Target, a DUF5626 family protein (possibly a single domain of it): MNYTTGSTMYLPYGSYTRKVTGTSIAVSMGFTAKTYVSKNTANTKITSATNPWGQAWLGSLDTPTLSRPSKKSAKVTSQFTNNVASTTVWVKGTIVENHKLVTTYFL

Starting antibody Fv, heavy and light variable domains: VH: EVQLVESGGGLVQPGGSLRLSCAASGFTSSDGLMHWVRQAPGKGLEWVASISPEDGKTYYADSVKGRFTISADTSKNTAYLQMNSLRAEDTAVYYCARDDDDEGIGLAYWGQGTLVTVSS VL: DIQMTQSPSSLSASVGDRVTITCRASQSINNELAWYQQKPGKAPKLLIYSASTLKSGVPSRFSGSRSGTDFTLTISSLQPEDFATYYCQQYYDNPYTFGQGTKVEIK

A model of the two together, with the target as the first chain:
Amino acid sequence: MNYTTGSTMYLPYGSYTRKVTGTSIAVSMGFTAKTYVSKNTANTKITSATNPWGQAWLGSLDTPTLSRPSKKSAKVTSQFTNNVASTTVWVKGTIVENHKLVTTYFL
Amino acid sequence: EVQLVESGGGLVQPGGSLRLSCAASGFTSSDGLMHWVRQAPGKGLEWVASISPEDGKTYYADSVKGRFTISADTSKNTAYLQMNSLRAEDTAVYYCARDDDDEGIGLAYWGQGTLVTVSS
Amino acid sequence: DIQMTQSPSSLSASVGDRVTITCRASQSINNELAWYQQKPGKAPKLLIYSASTLKSGVPSRFSGSRSGTDFTLTISSLQPEDFATYYCQQYYDNPYTFGQGTKVEIK
């Protein structure tokens, strides 16, 4: 599946709240993630995902839903519908390399 | 409902072997770090081993290194503890435990424990 | 290995008393400390993680604090169900280690 790589945020040790956002011409979507980064990398994880949101300019979005593909990732998903088609859109935040929160999306 | 269930405890002679299982159900993610913690009769808690199912990395207390092996089968949501060369001091209740997917690292979930007795 | 020295080993208290248990780490563990309660014949129960964060569902009379490598569990007004053994645990580095426990008994 093709997707876009968005922002990469540095994560210091400890707990932080981060906004995960993806934007295209037609759709913006996001959510709030709480992250915990440990020196013991096995303990690094996303500790919550909340406040999903979405906005569409040339169509509509179903209610965005949150999911947890892994302990180090969280994803908001919705169905975008316009007068031509309906397609699944999503934004995902993933902790990689212990200190990076990488946003990827398909909008 | 979230649940951890240990099995495989029993009576074994010194030098013997035993395999413990910890079946997990109801968790949001299958890649949470799984732990074994033991408690000798009348004693405190001792961490034994952990496994990260995500990358397969394993961690052991010095007291069990070389004798115990932790493993996981993510398709069955089950962790295992293979205990070899058992000694009297390994006699304990063995708990499996893990964190809550939507909280910090603390061990929020524990099984009921399974008793291992090493005695001749 | 990081040693966790817990004190006192036991204490006697009455319902309504304020109870304080301390745990000292042999080196810096940042806030990577948890507190557990254990009753006879039962598995331990998580009370506090990250030194001071109360696990959801745990009564607010429990609190945790940190000063350097010294960690404190406080029960503001002891209840009958709080007579138990309490353990601290560091999860900063492997091997994870527990304090030896503090038994809280009825005076």

The target site comprises helical residues A42 and N43, strand residues Y36 and K45 through S48, and loop residues S38 through N40, R68 and S70 through K72. With four lysines and an arginine, it is strongly basic. Numbering is sequential along each chain. None of these antibodies has been made or assayed, so all structures and binding effects are computed predictions. Each design is built on and compared with the baseline, the best design so far.

## Design 1: CDR-H1

Heavy-chain D31→Q sharply lowers predicted affinity. The aspartate packs against target S70 and K71 and hydrogen-bonds to the K71 backbone, whereas glutamine only grazes both. The longer, neutral side chain probably fits this loop less well.

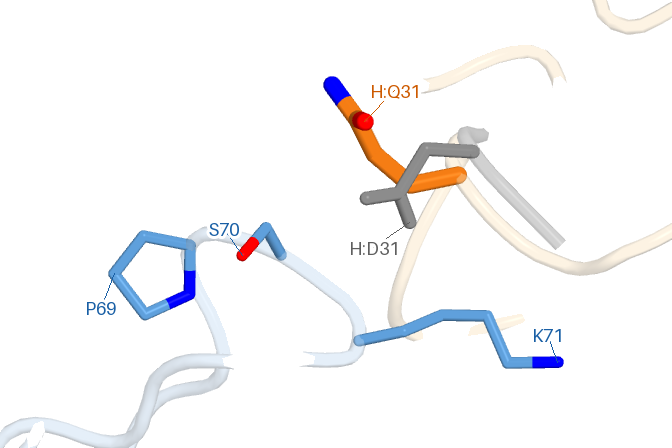
Heavy-chain D31→Q beside target S70 and K71, with the old side chain gray, the new one orange and target residues blue. In every panel, a dashed line is a polar contact in that particular model; the text goes by what most predictions agree on, which may be fewer bonds.

## Design 2: CDR-H1

Heavy-chain L33→Q outperforms the baseline in silico and is carried forward. Leucine packs against target A42, while glutamine only brushes A42 and N43. An amide may suit these polar surroundings, but the contacts do not explain the gain.

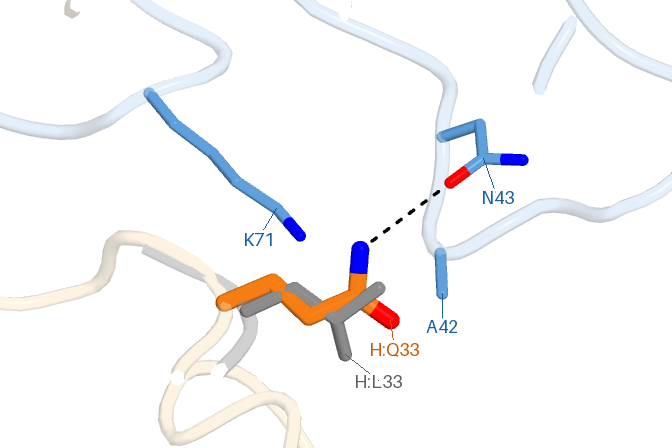
Heavy-chain L33→Q near target A42, N43 and K71.

## Design 3: CDR-H3

With heavy-chain I105→L, predicted affinity falls steeply. Isoleucine rests against target Y36, N43 and K45, and the leucine variant cannot be placed reliably on the target. Since the two are isomers, shape appears to matter beyond hydrophobicity.

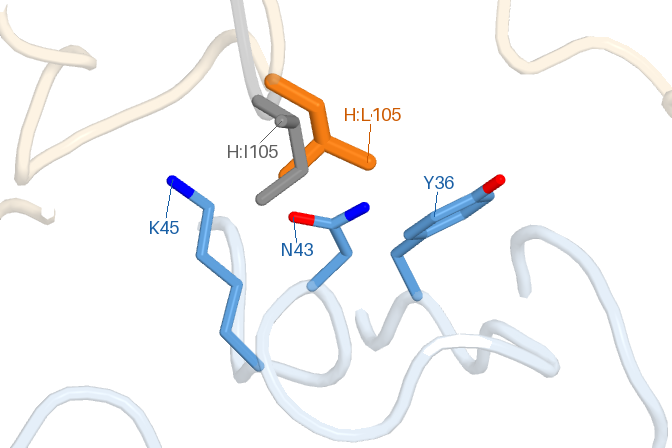
Heavy-chain I105→L near target Y36, N43 and K45.

## Design 4: CDR-H3

Heavy-chain D102→A is predicted to diminish binding greatly. A salt bridge to target R68 gives way to marginal contact with T47 and R68. Hydrogen bonds also shift elsewhere, but leaving the arginine without this polar partner is a likely cost.

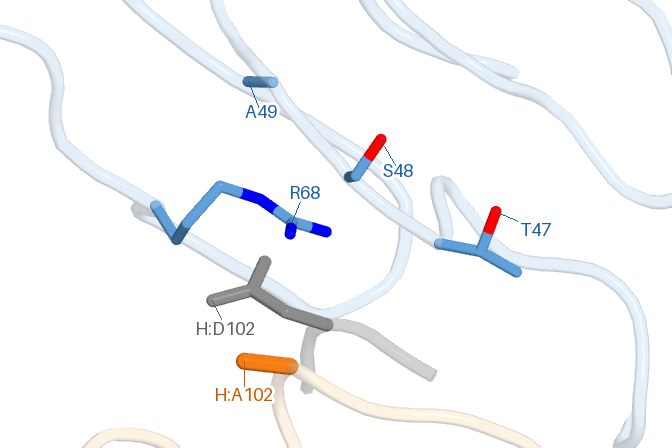
Heavy-chain D102→A near target T47, S48 and R68.

## Design 5: CDR-L3

Light-chain Y91→E with N94→G is expected to be a much weaker binder. In the baseline, the Y91 backbone hydrogen-bonds to target N43, and N94 skims target N40. The variant has no dependable binding pose, and the two mutations' effects cannot be separated.

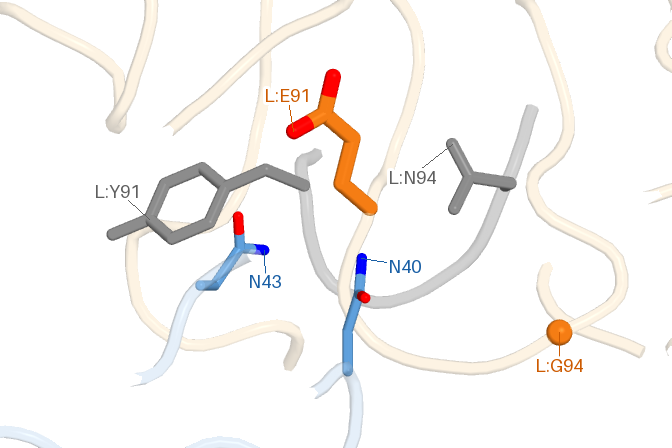
Light-chain Y91→E and N94→G near target N40 and N43.

## Design 6: CDR-H3

Heavy-chain D101→H with I105→V underperforms in silico. The D101 backbone hydrogen-bonds to target R68, while H101 bonds to K45, R68, S70 and K71 and packs against the last three. The smaller V105 retains target Y36 and N43 but loses K45. Either mutation could be responsible, and the added contacts bring no net benefit.

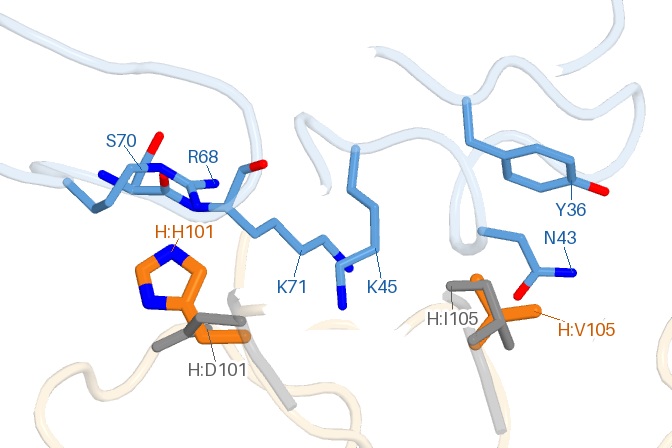
Heavy-chain D101→H and I105→V among target Y36, N43, K45, R68, S70 and K71.

## Design 7: CDR-L1

Predicted affinity decreases sharply with light-chain E32→V. Glutamate hydrogen-bonds to target Y36 and S38 and packs against Y36. Valine's side chain cannot form those bonds, which may explain why no reliable pose emerges.

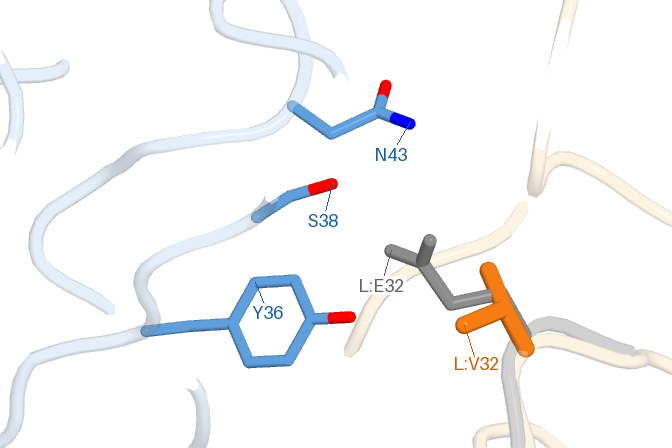
Light-chain E32→V, overlaid on the baseline pose, near target Y36, S38 and N43.

## Design 8: CDR-H1 and CDR-L3

Heavy-chain D31→P with light-chain D93→R is predicted to diminish binding. Proline gives up the aspartate's hold on target S70 and K71, while R93 just reaches target N40 from a position that had no stable contact. Both mutations make the antibody more positive, which may be unfavorable against a basic site.

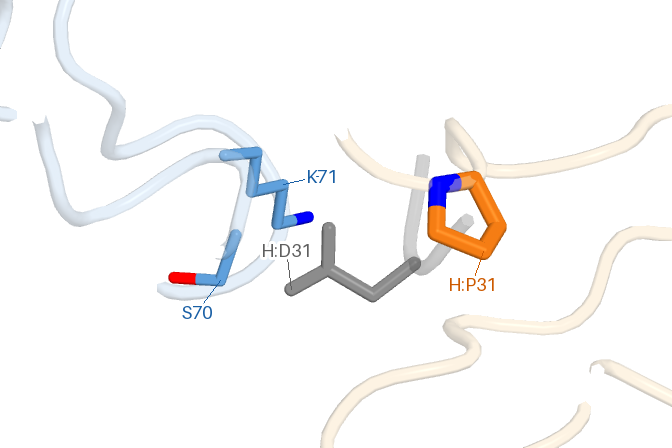
Heavy-chain D31→P beside target S70 and K71.

## Design 9: CDR-H2 and CDR-H3

Predicted affinity rises with heavy-chain S52→D and D102→N, and the pair enters the baseline. At position 52, a hydrogen bond to target K71 becomes a salt bridge, with added packing on A42. At 102, the salt bridge to target R68 becomes a hydrogen bond, suggesting that a neutral polar partner can suffice. Heavy-chain Q33 also gains packing on target A42 and a bond to its backbone. Neither mutation can be credited alone.

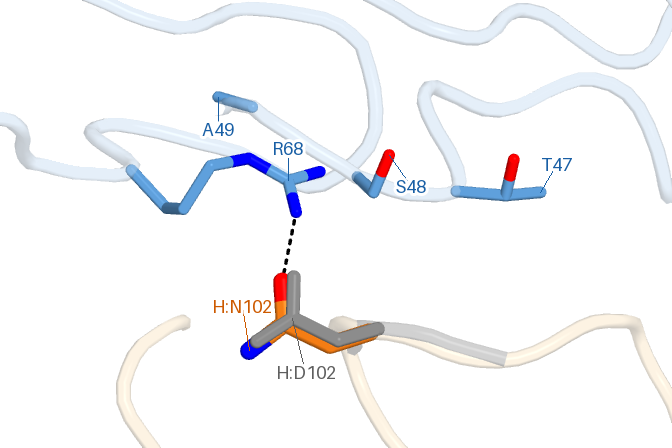
Heavy-chain D102→N near target T47, S48 and R68.

## Design 10: CDR-H1

Heavy-chain D31→K is expected to be a weaker binder. Lysine makes only glancing contact with target P69, S70 and K71, losing the aspartate's packing and hydrogen bond. Heavy-chain Q33 also releases target A42 and N43. Repulsion from target K71 may contribute.

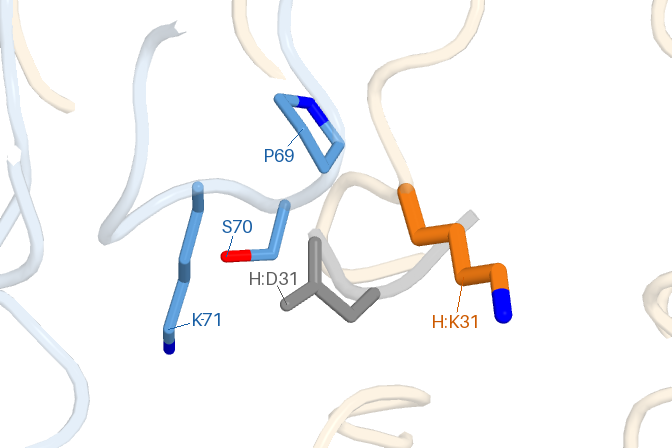
Heavy-chain D31→K beside target P69, S70 and K71.

## Design 11: CDR-H1 and CDR-L3

Heavy-chain Q33→K with light-chain D93→S underperforms badly in silico. K33 keeps a hydrogen bond to target N43 but loses both glutamine contacts with A42. S93, like the aspartate, scarcely reaches target N40. The contacts point toward position 33, although both mutations add net positive charge.

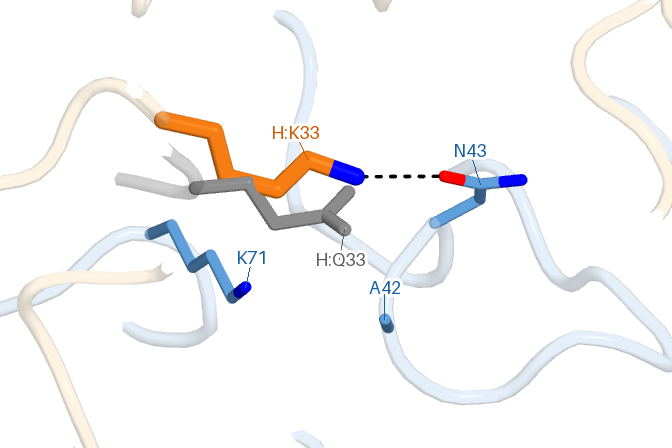
Heavy-chain Q33→K near target A42, N43 and K71.

## Design 12: CDR-H3

Heavy-chain D99→F leaves predicted affinity essentially unchanged and is not retained. The salt bridge to target K45 is replaced by packing against K45 and K71, while heavy-chain E54 gains a salt bridge to K71. These gains may offset the lost ion pair and the reduced contact with target A42 and N43.

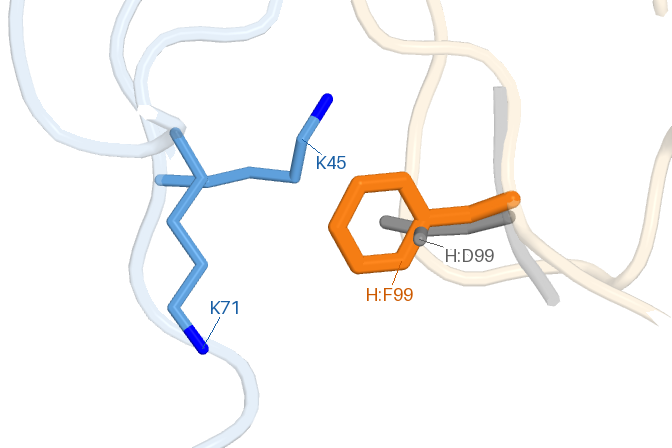
Heavy-chain D99→F near target K45 and K71.

## Design 13: CDR-H2

Predicted affinity falls far below the baseline with heavy-chain D52→Y. Tyrosine packs against target A42, K71 and K72 but forfeits the K71 salt bridge. Heavy-chain Q33 loses its contacts with target A42 and N43, suggesting that the ring also crowds its surroundings.

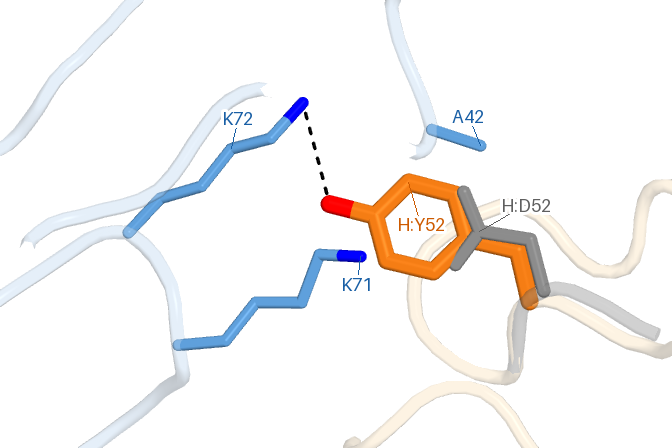
Heavy-chain D52→Y near target A42, K71 and K72.

## Design 14: CDR-H1 and CDR-H3

Heavy-chain D31→S with E103→H is expected to be a far weaker binder. Serine preserves the contacts with target S70 and K71, and histidine preserves a backbone hydrogen bond to target K45. Local contacts therefore explain little. Removing two acidic side chains may matter, as may the loss of heavy-chain E54's salt bridge to target K72.

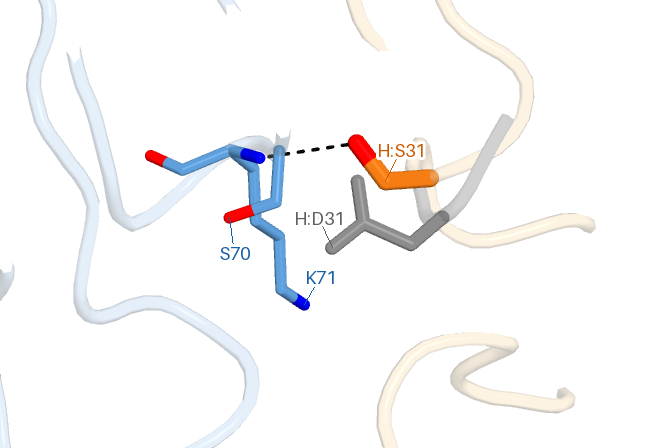
Heavy-chain D31→S beside target S70 and K71.

## Design 15: CDR-H1

Predicted affinity decreases with heavy-chain G32→D. Both residues lie at the edge of contact with target K71, so the new charge forms no salt bridge. Heavy-chain S29 loses its packing on target S70, possibly because replacing glycine alters the loop.

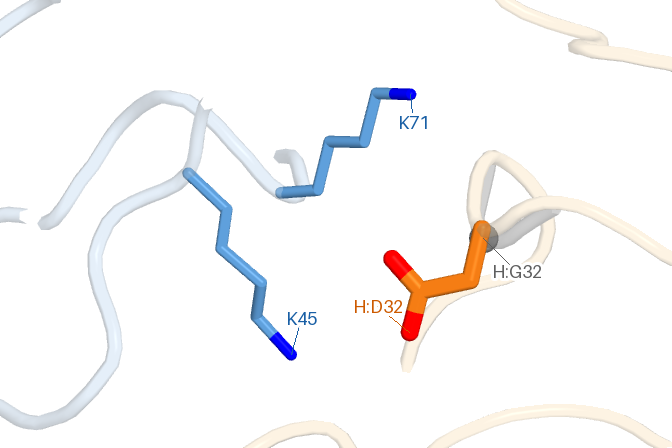
Heavy-chain G32→D near target K45 and K71.

## Design 16: CDR-H3

Heavy-chain D101→N underperforms in silico. Its backbone hydrogen bond to target R68 persists, but heavy-chain S29 loses contact with target S70, and heavy-chain Q33 loses its bond to target A42. As the side chains are similar in shape, the negative charge may help even without a salt bridge.

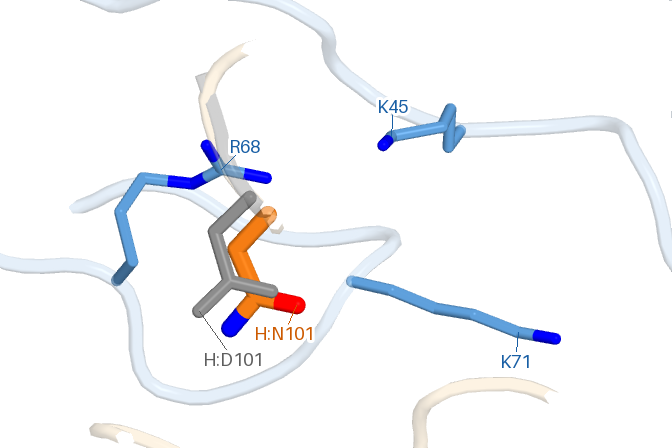
Heavy-chain D101→N near target K45, R68 and K71.

## Design 17: CDR-H1

Heavy-chain S29→T is predicted to boost binding and joins the baseline. Both residues pack against target S70, and neighboring heavy-chain T28 now packs against target R68. The added methyl group may settle the antibody loop against this surface.

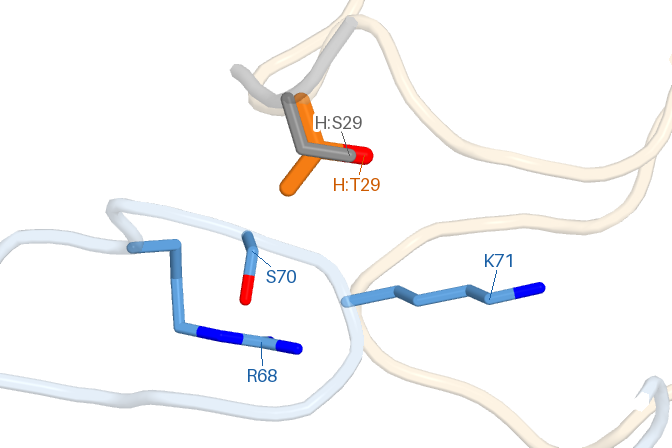
Heavy-chain S29→T near target R68, S70 and K71.

## Design 18: CDR-H2 and CDR-L1

Heavy-chain D52→W with light-chain E32→H greatly reduces predicted affinity. The mutations replace the acidic partners of target K71 and of Y36 and S38 with rings, and the modelled pose becomes unreliable. Either could be responsible, since each position also fares poorly when mutated alone.

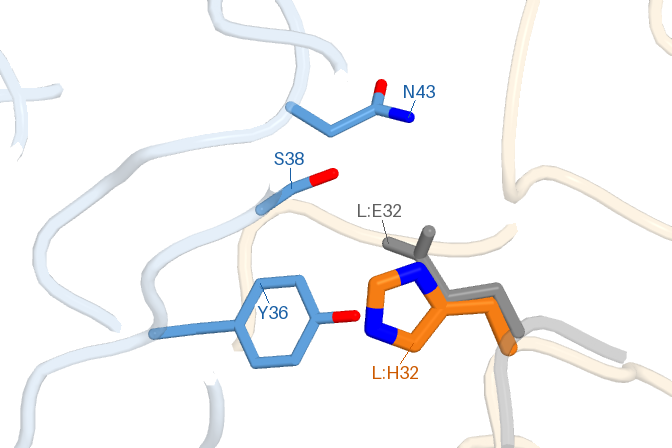
Light-chain E32→H, overlaid on the baseline pose, near target Y36, S38 and N43.

## Final design and target preferences

Design 17 is the best overall, carrying heavy-chain S29→T, L33→Q, S52→D and D102→N. Its interface is modelled with confidence, and its predicted affinity is far above that of the starting antibody.

Final sequence: VH: EVQLVESGGGLVQPGGSLRLSCAASGFTTSDGQMHWVRQAPGKGLEWVASIDPEDGKTYYADSVKGRFTISADTSKNTAYLQMNSLRAEDTAVYYCARDDDNEGIGLAYWGQGTLVTVSS VL: DIQMTQSPSSLSASVGDRVTITCRASQSINNELAWYQQKPGKAPKLLIYSASTLKSGVPSRFSGSRSGTDFTLTISSLQPEDFATYYCQQYYDNPYTFGQGTKVEIK

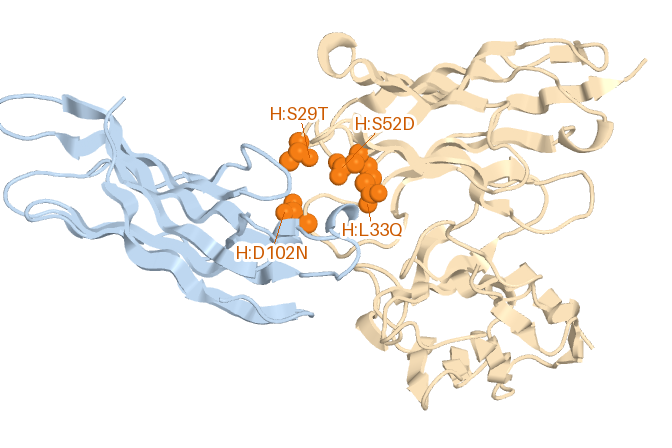
The final complex, with the target pale blue, the antibody pale orange and side chains that differ from the start shown as orange spheres.

The predictions favor a largely acidic, polar antibody surface. At the target's R68 to K72 loop, they favor heavy-chain aspartates at 31, 52 and 101, threonine at 29 and a hydrogen-bonding side chain such as asparagine at 102. Heavy-chain E54 pairs with target K72, although it is never varied.

Around target Y36 to K45, the predictions favor heavy-chain glutamine at 33, heavy-chain isoleucine at 105 and light-chain glutamate at 32. Light-chain Y91 and Y96 add hydrogen bonds there, but their individual contributions are untested. Heavy-chain position 99 accepts either aspartate or phenylalanine against target K45.

The predictions disfavor added positive charge, bulky rings at heavy-chain 52, alanine at heavy-chain 102 and even the modest change to leucine at heavy-chain 105. Placement also matters for negative charge, since aspartate in place of heavy-chain G32 forms no salt bridge and lowers predicted affinity.